The target is a DUF1834 family protein from Hyphomicrobiales.

Target sequence: MSHNIIISDELFSRLQARAVPLVDTIESVITRILDGDTGDKIDSTPEGYRLFDPASPPNLGHTSVLSATVDGQLLKSADTFWNSIIVAMIRVLAARGMSAKDIDATLPSNSAVGQKSGNGYKFIKEAGVSIQGLDANNAWRTIFLLSTVANISVDVKFKWQNKEGAQMPGVIGAFIIPPEQRKVA

Starting nanobody, numbered sequentially along its chain: EVQLVESGGGLVQAGGSLRLSCAASGFTFRYFAMGWYRQAPGKQRVVVASIVADEYIRYSNSVKGRFTISRDNAKNTVYLQMNSLKPEDTAVYYCAKRAIRNWFSGAEDADYWGQGTQVTVSS

Structure prediction before any mutation:
């Protein structure tokens, strides 16, 4: 039994862009997309999530962090925020022996050496720097940059709220950045 | 001790090309923004290109399309490929270590400069 549907030219073009010429039909593209999308089917599996490309992230507006592991360390449930991941990465840099001055110099956002209060600044005692909070999109770009330049692994699960403007309401997504393989000198 | 050593400067005719190199030591090279600055006679030192990781690259309008910055983290080296050189490109060129936020804000400050290499472009 088959059904007919009417879709916009714009949506049709997006589906065609994912098709392998002479191999796919529009139905096979839709089937492949749905087979890869676990958002509607995760109500019974606590570990169901959609894996996103860390280098090409979706719009993270209206998301919240469900869990995060930084450099192999799971963050406490009280620290499941996009900005807390940045704090954890800064602590990793400090534990590697980087000075507060050098840590401050690696950050793309507003930061300061030493304690700074007000205007959304948080002091990171272990690192000797204060950082200003970022929105989710800019926070992820900072996390990805630090992961890249400093070789810090990251595993984060997050969820879009059921809210107007969220890219994928109710969907659970993940970014997983493993440690880089070392080149033999 | 941070050290930045530029090389590859020289005399070249207008329309020619040069490739500058900067060997860096005394810091973990991959963690930091790098840039090329130039100072023409009687002028202020200005940034002409900067790079954070291998993704975030910025050029001044006067060199965009002609100059290419790149880096090799394995060799702790940053490069400036200069093509279609003009007499107004004549300057001392400096390699610099920069704070990453200066790239994002557009600020021209750098933490350290090398001693520079002379580029002279004749008519």
């Amino acid at each position: 039994m088959s059904h007919n549907i009417i879709i916009s030219d714009e949506l049709f073009s997006r589906l065609q862009a994912r098709a392998v010429p002479l191999v796919d039909t529009i139905e096979s593209v839709i089937t492949r997309i749905l087979d890869g999308d676990t958002g509607d089917k995760i109500d019974s599996t606590p570990e169901g999530y959609r894996l996103f490309d860390p280098a090409s992230p979706p719009n993270l507006g209206h998301t919240s962090v469900l869990s995060a592991t930084v450099d192999g360390q799971l963050l406490k449930s009280a620290d499941t925020f996009w900005n807390s991941i940045i704090v954890a990465m800064i602590r990793v840099l400090a534990a590697r022996g980087m000075s507060a001055k050098d840590i401050d110099a690696t950050l793309p956002s507003n930061s300061a050496v030493g304690q700074k209060s007000g205007n959304g600044y948080k002091f990171i005692k272990e690192a000797g720097v204060s950082i200003q909070g970022l929105d989710a999109n800019n926070a992820w770009r900072t996390i990805f940059l630090l992961s890249t330049v400093a070789n810090i692994s990251v595993d984060v699960k997050f969820k879009w709220q059921n809210k107007e403007g969220a890219q994928m309401p109710g969907v659970i997504g993940a970014f997983i950045i493993p440690p880089e393989q070392r080149k033999v000198a | 001790e941070v050290q930045l050593v530029e090389s590859g400067g020289g005399l070249v005719q207008a329309g020619g090309s040069l490739r500058l190199s900067c060997a860096a030591s005394g810091f973990t090279f991959r963690y930091f923004a790098m840039g090329w600055y130039r100072q023409a006679p009687g002028k202020q030192r200005v940034v002409v290109a900067s790079i954070v990781a291998d993704e975030y690259i910025r050029y001044s309008n006067s060199v965009k399309g002609r100059f290419t910055i790149s880096r090799d983290n394995a060799k702790n080296t940053v490069y400036l490929q200069m093509n279609s050189l003009k007499p107004e490109d004549t300057a001392v060129y400096y390699c610099a270590k920069r704070a990453i936020r200066n790239w994002f804000s557009g600020a021209e400050d750098a933490d350290y400069w090398g001693q520079g290499t002379q580029v002279t472009v004749s008519s």

Every structure and binding effect described here is predicted, and none is measured.

Q: What happens with glycine in place of Glu55, in the binder's CDR2 loop?

A: The design ranks worse than the start. Glu55 only grazes the target's Phe144, yet the variant has no reliable pose. Contacts explain little here; glycine may loosen the loop.

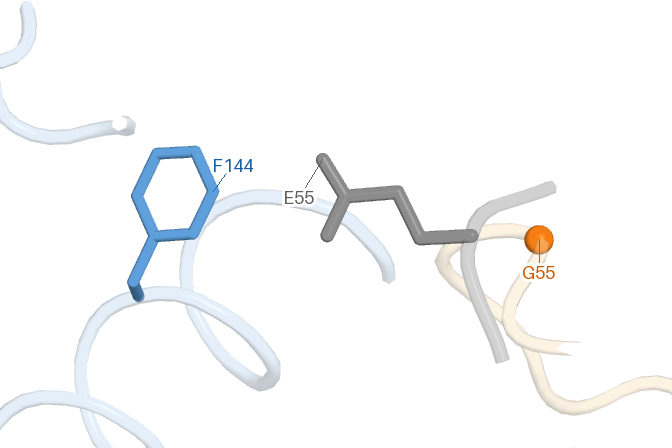
Glycine in place of Glu55, overlaid on the earlier pose, with the old residue gray, the new orange and target Phe144 blue. These views use one predicted model apiece and draw its polar contacts as dashes; a bond that most other predictions lack is treated as absent in the text.

Q: How about tryptophan in place of Tyr31 in CDR1, with isoleucine in place of Tyr56 in CDR2?

A: This pair ranks worse. Tyr31 hydrogen-bonds to the target's Arg96 and rests against its Met98, Val149 and Ala150, while Tyr56 meets its Leu145. The variant cannot be placed with confidence, and neither mutation can be blamed alone.

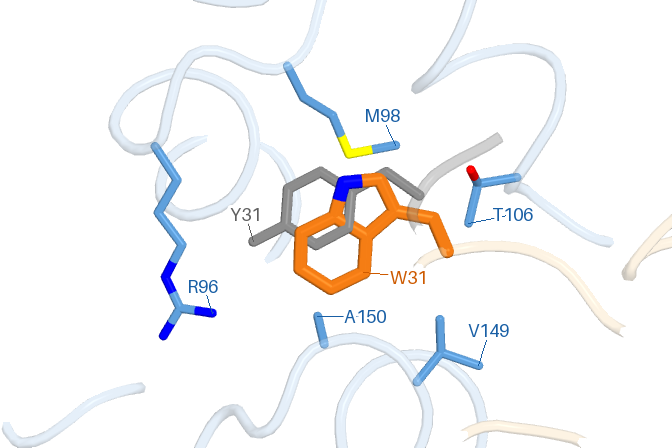
Tryptophan in place of Tyr31, with target Arg96, Met98 and Val149.

Q: What does phenylalanine in place of Tyr56 do?

A: It ranks about the same, so the start remains the running best. The ring keeps target Leu145 and adds Phe144, suggesting the hydroxyl is dispensable. Elsewhere, binder Lys97 loses its salt bridge to target Asp102, and binder Arg101 trades a hydrogen bond with target Leu107 for one with Ser111.

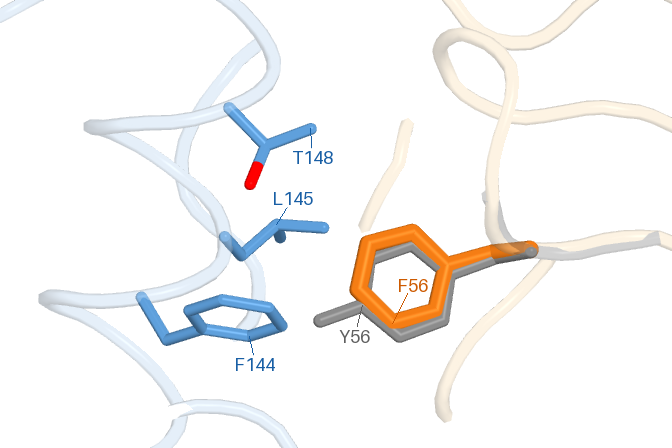
Phenylalanine in place of Tyr56, the old binder overlaid on the new pose, with target Phe144 and Leu145.

Q: Suppose the binder has arginine in place of Phe32 in CDR1, and histidine in place of Arg101 in CDR3?

A: The result ranks worse. Phe32 lies against target Asp102 and Ala105, and Arg101 forms a salt bridge with target Asp104. Histidine, shorter and mostly neutral, probably replaces that bridge poorly, but the pose is uncertain and either mutation could be responsible.

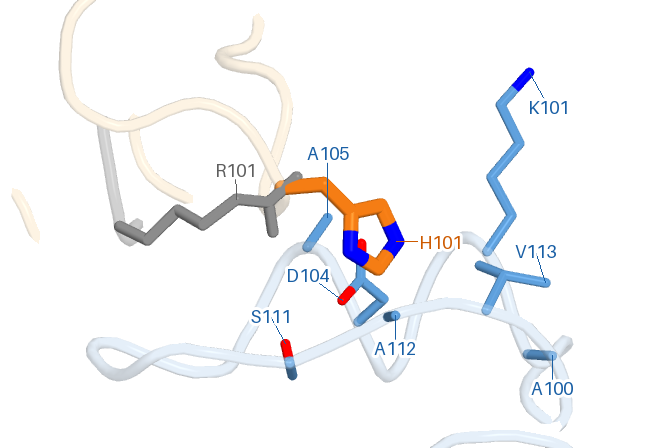
Histidine in place of Arg101, overlaid on the earlier pose, with target Asp104, Ala105 and Ser111.

Q: And leucine in place of Ile100, in CDR3?

A: Leucine ranks worse. Ile100 shares a backbone hydrogen bond with target Ala105 and nestles among Thr106, Pro108 and Leu145. Its isomer yields no dependable pose, so the position of the side chain's branch may matter.

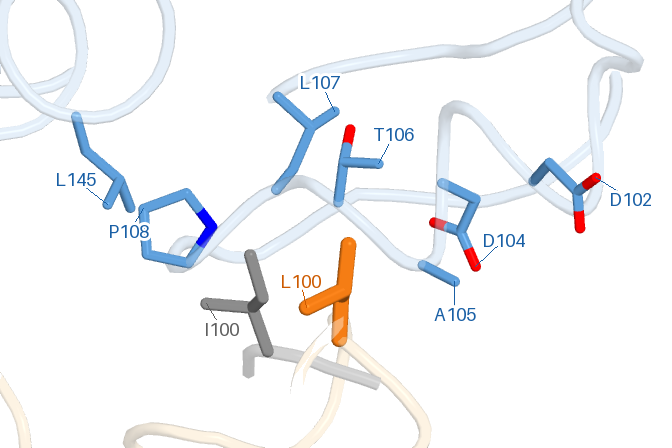
Leucine in place of Ile100, overlaid on the earlier pose, with target Ala105, Thr106, Pro108 and Leu145.

Q: What comes of lysine in place of Arg101?

A: It ranks far better and becomes the running best. Lysine keeps the salt bridge to target Asp104. Arginine's hydrogen bonds to the target backbone at Asp104 and Leu107 give way to bonds with Ala105 and Ser111. Binder Tyr31 gains a backbone hydrogen bond to target Thr106, though some contacts, including the binder's Lys97 salt bridge, disappear. A slimmer cation seems to fit this spot more comfortably.

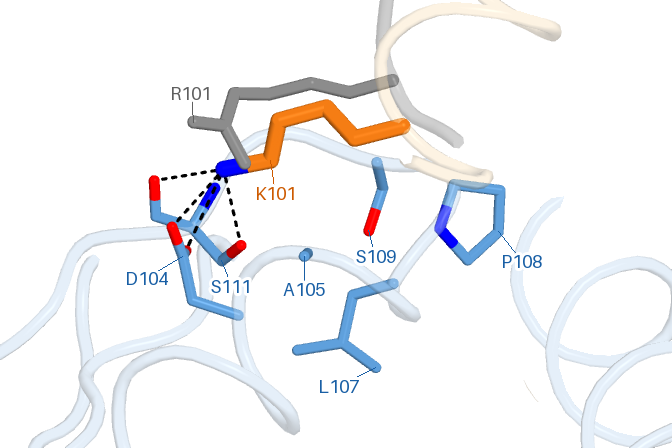
Lysine in place of Arg101, with target Asp104, Ala105, Leu107 and Ser111.

Q: With Lys101 carried forward, what about phenylalanine in place of Tyr31?

A: This round ranks worse. The ring still meets target Met98, Val149 and Ala150, but the hydrogen bonds to Arg96 and Thr106 vanish, and binder Phe32 and Ala99 lose contacts too. This tyrosine's hydroxyl appears to help anchor CDR1.

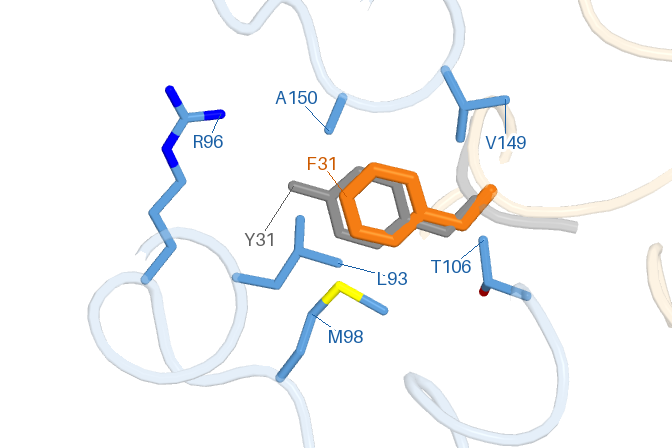
Phenylalanine in place of Tyr31, with target Arg96, Met98 and Thr106.

Q: How does leucine in place of Val52, in CDR2, fare?

A: It ranks far worse. Valine just brushes target Leu145 and Val149, and with leucine no convincing pose emerges. Perhaps a light contact does not mean there is room for a longer side chain.

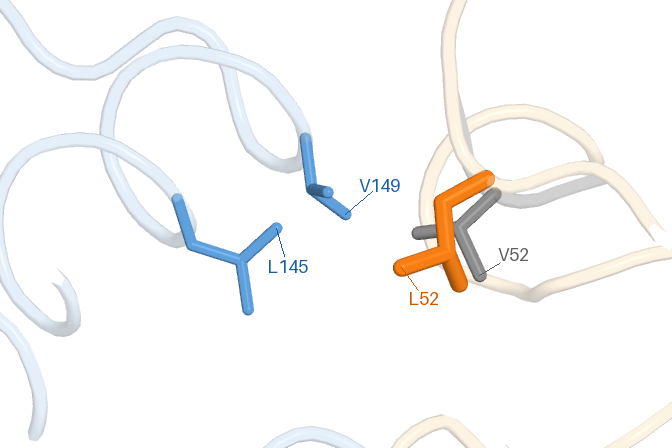
Leucine in place of Val52, with target Leu145 and Val149.

Q: What if CDR1 takes isoleucine in place of Tyr31 and glycine in place of Phe32?

A: Together they rank far worse, and the pose is unresolved. Isoleucine cannot supply tyrosine's hydrogen bond to target Arg96, and glycine has no ring to lay against target Asp102. Either loss could contribute.

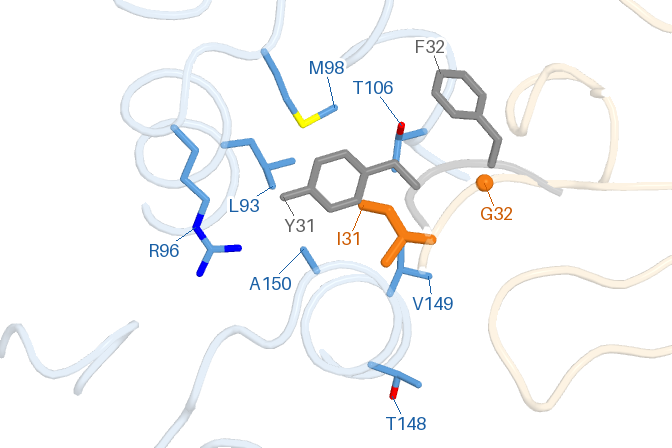
Isoleucine and glycine in place of Tyr31 and Phe32, overlaid on the earlier pose, with target Arg96, Met98 and Val149.

Q: What follows from leucine in place of Phe104, in CDR3?

A: The mutation ranks worse. Phenylalanine spans target Pro108 and Leu145, whereas leucine reaches only Pro108. Other contacts come and go, but the larger ring plausibly covers this hydrophobic patch more fully.

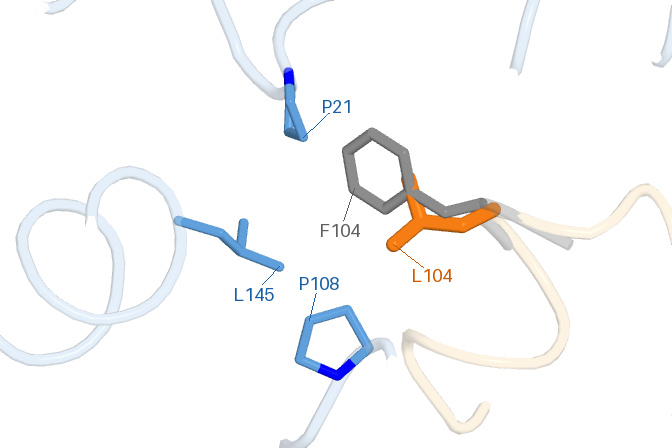
Leucine in place of Phe104, the old binder overlaid on the new pose, with target Pro108 and Leu145.

Q: And glycine in place of Glu55 together with leucine in place of Phe104?

A: The combination ranks far worse. In the running best, Glu55 skims target Thr148 and Phe104 covers target Pro108 and Leu145. The variant has no trustworthy pose; a looser loop may compound the lost ring.

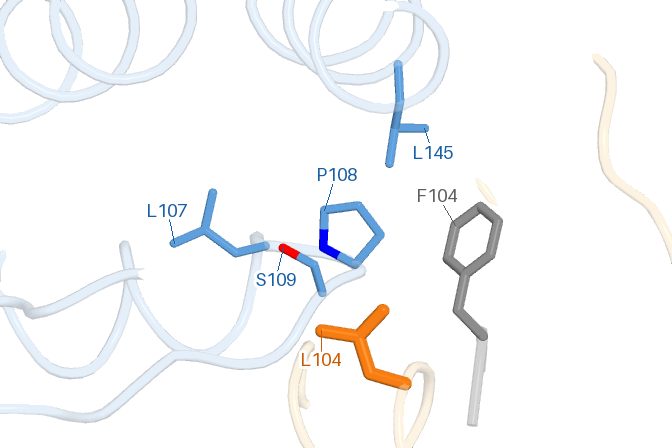
Leucine in place of Phe104, overlaid on the earlier pose, with target Pro108 and Leu145.

Q: What about proline in place of Asp54 together with glycine in place of Glu55, both in CDR2?

A: This pair ranks far better and joins Lys101 in the running best. Asp54 has no stable target contact, Glu55 only a faint one, and neither replacement holds any, so their contacts do not explain the gain. Proline followed by glycine often favors a tight turn, which might explain why glycine suits this setting despite the earlier rounds. Removing two negative charges could also matter. No round tests proline alone.

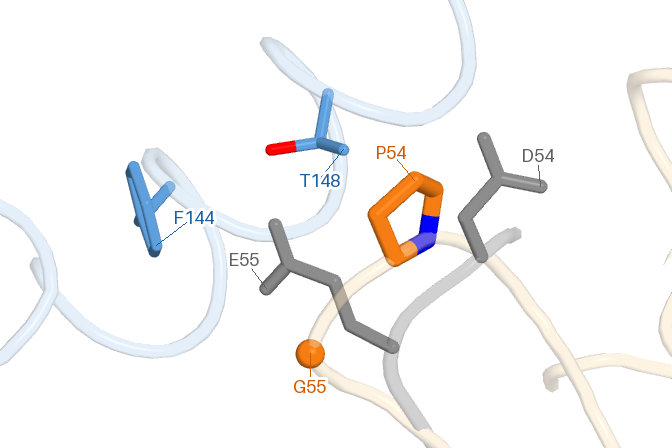
Proline and glycine in place of Asp54 and Glu55, with target Phe144 and Thr148.

Q: What happens with serine in place of Tyr31 and, in CDR3, glutamine in place of Ala99?

A: The design ranks far worse. Serine hydrogen-bonds to the backbone of target Val149 but gives up Arg96, Met98 and Ala150. Glutamine scarcely reaches target Ala105, where alanine sits snugly. The binder shifts, gaining CDR2 contacts while losing others at its Arg30, Phe32 and Phe104. Either mutation might drive that movement.

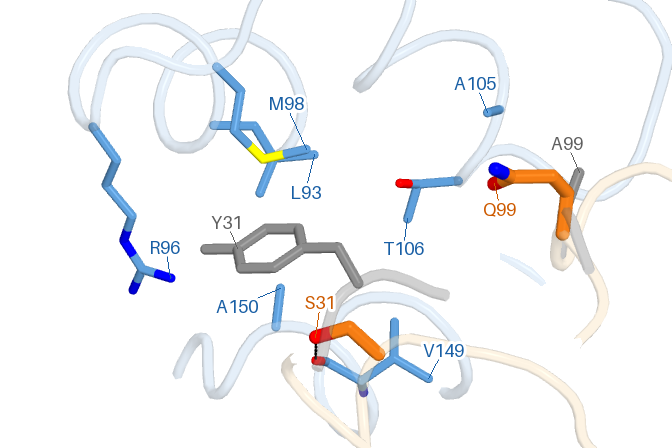
Serine and glutamine in place of Tyr31 and Ala99, with target Arg96, Ala105 and Val149.

Q: How does the binder fare with tyrosine in place of its Lys101?

A: Tyrosine ranks far worse. Lysine pairs with target Asp104 and hydrogen-bonds to Ala105 and Ser111, while the variant finds no settled pose. A bulky neutral ring cannot form the salt bridge, a likely reason.

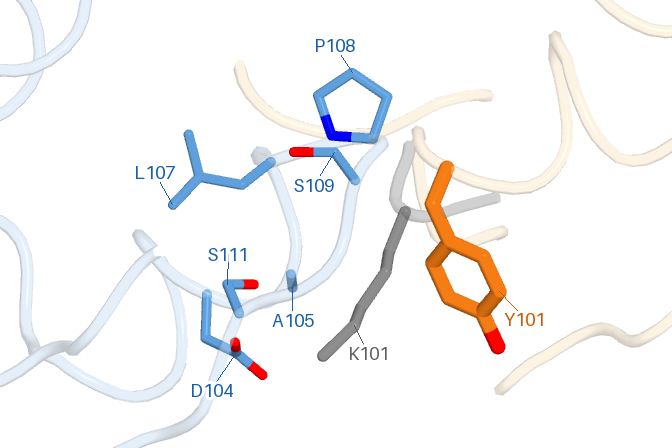
Tyrosine in place of binder Lys101, overlaid on the earlier pose, with target Asp104, Ala105 and Ser111.

Q: And methionine in place of Tyr56?

A: It ranks far worse. Tyr56 now leans on target Phe144 and Leu145, and methionine retains only Leu145. Since phenylalanine is tolerated in the starting design, the aromatic ring seems to be what counts.

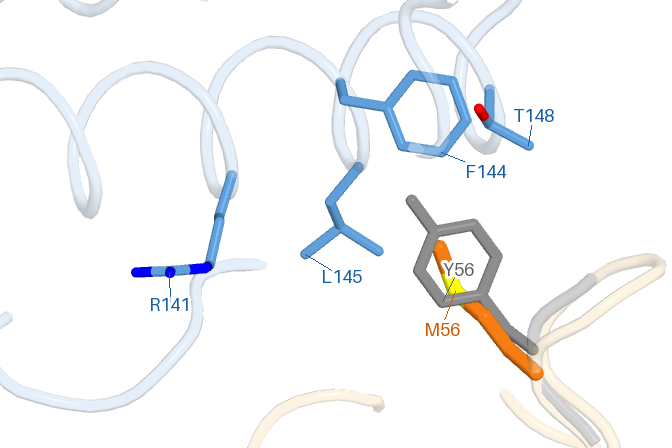
Methionine in place of Tyr56, with target Phe144 and Leu145.

The overall best carries Pro54, Gly55 and Lys101, and ranks far better than the start, with a confidently predicted interface.

Its sequence: EVQLVESGGGLVQAGGSLRLSCAASGFTFRYFAMGWYRQAPGKQRVVVASIVAPGYIRYSNSVKGRFTISRDNAKNTVYLQMNSLKPEDTAVYYCAKRAIKNWFSGAEDADYWGQGTQVTVSS

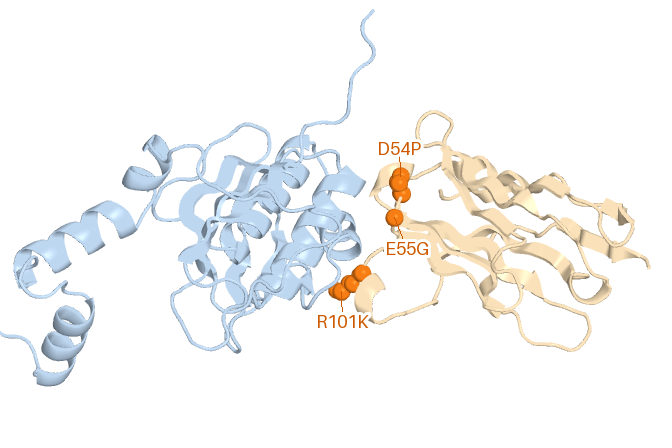
The whole final complex, with the target pale blue, the binder pale orange and side chains that differ from the start as orange spheres.

The predictions favor a binder whose CDR3 grips the target around Asp104 and Ala105. That means lysine at binder position 101 for the salt bridge, in preference to arginine or tyrosine, and isoleucine at 100, its backbone bonded to target Ala105. They favor tyrosine at binder position 31, bonded to target Arg96, and aromatic rings at 56 and 104 to cover target Phe144, Leu145 and Pro108. The binder's Arg30, paired with target Glu180, and its Phe32 and Ala99 complete the interface, though none is tested alone.

In CDR2, the predictions favor valine at 52 and the Pro54–Gly55 pair. They disfavor glycine at 55 without that proline, leucine at 52 or 100, loss of the Tyr31 hydroxyl, and nonaromatic replacements for the interface rings.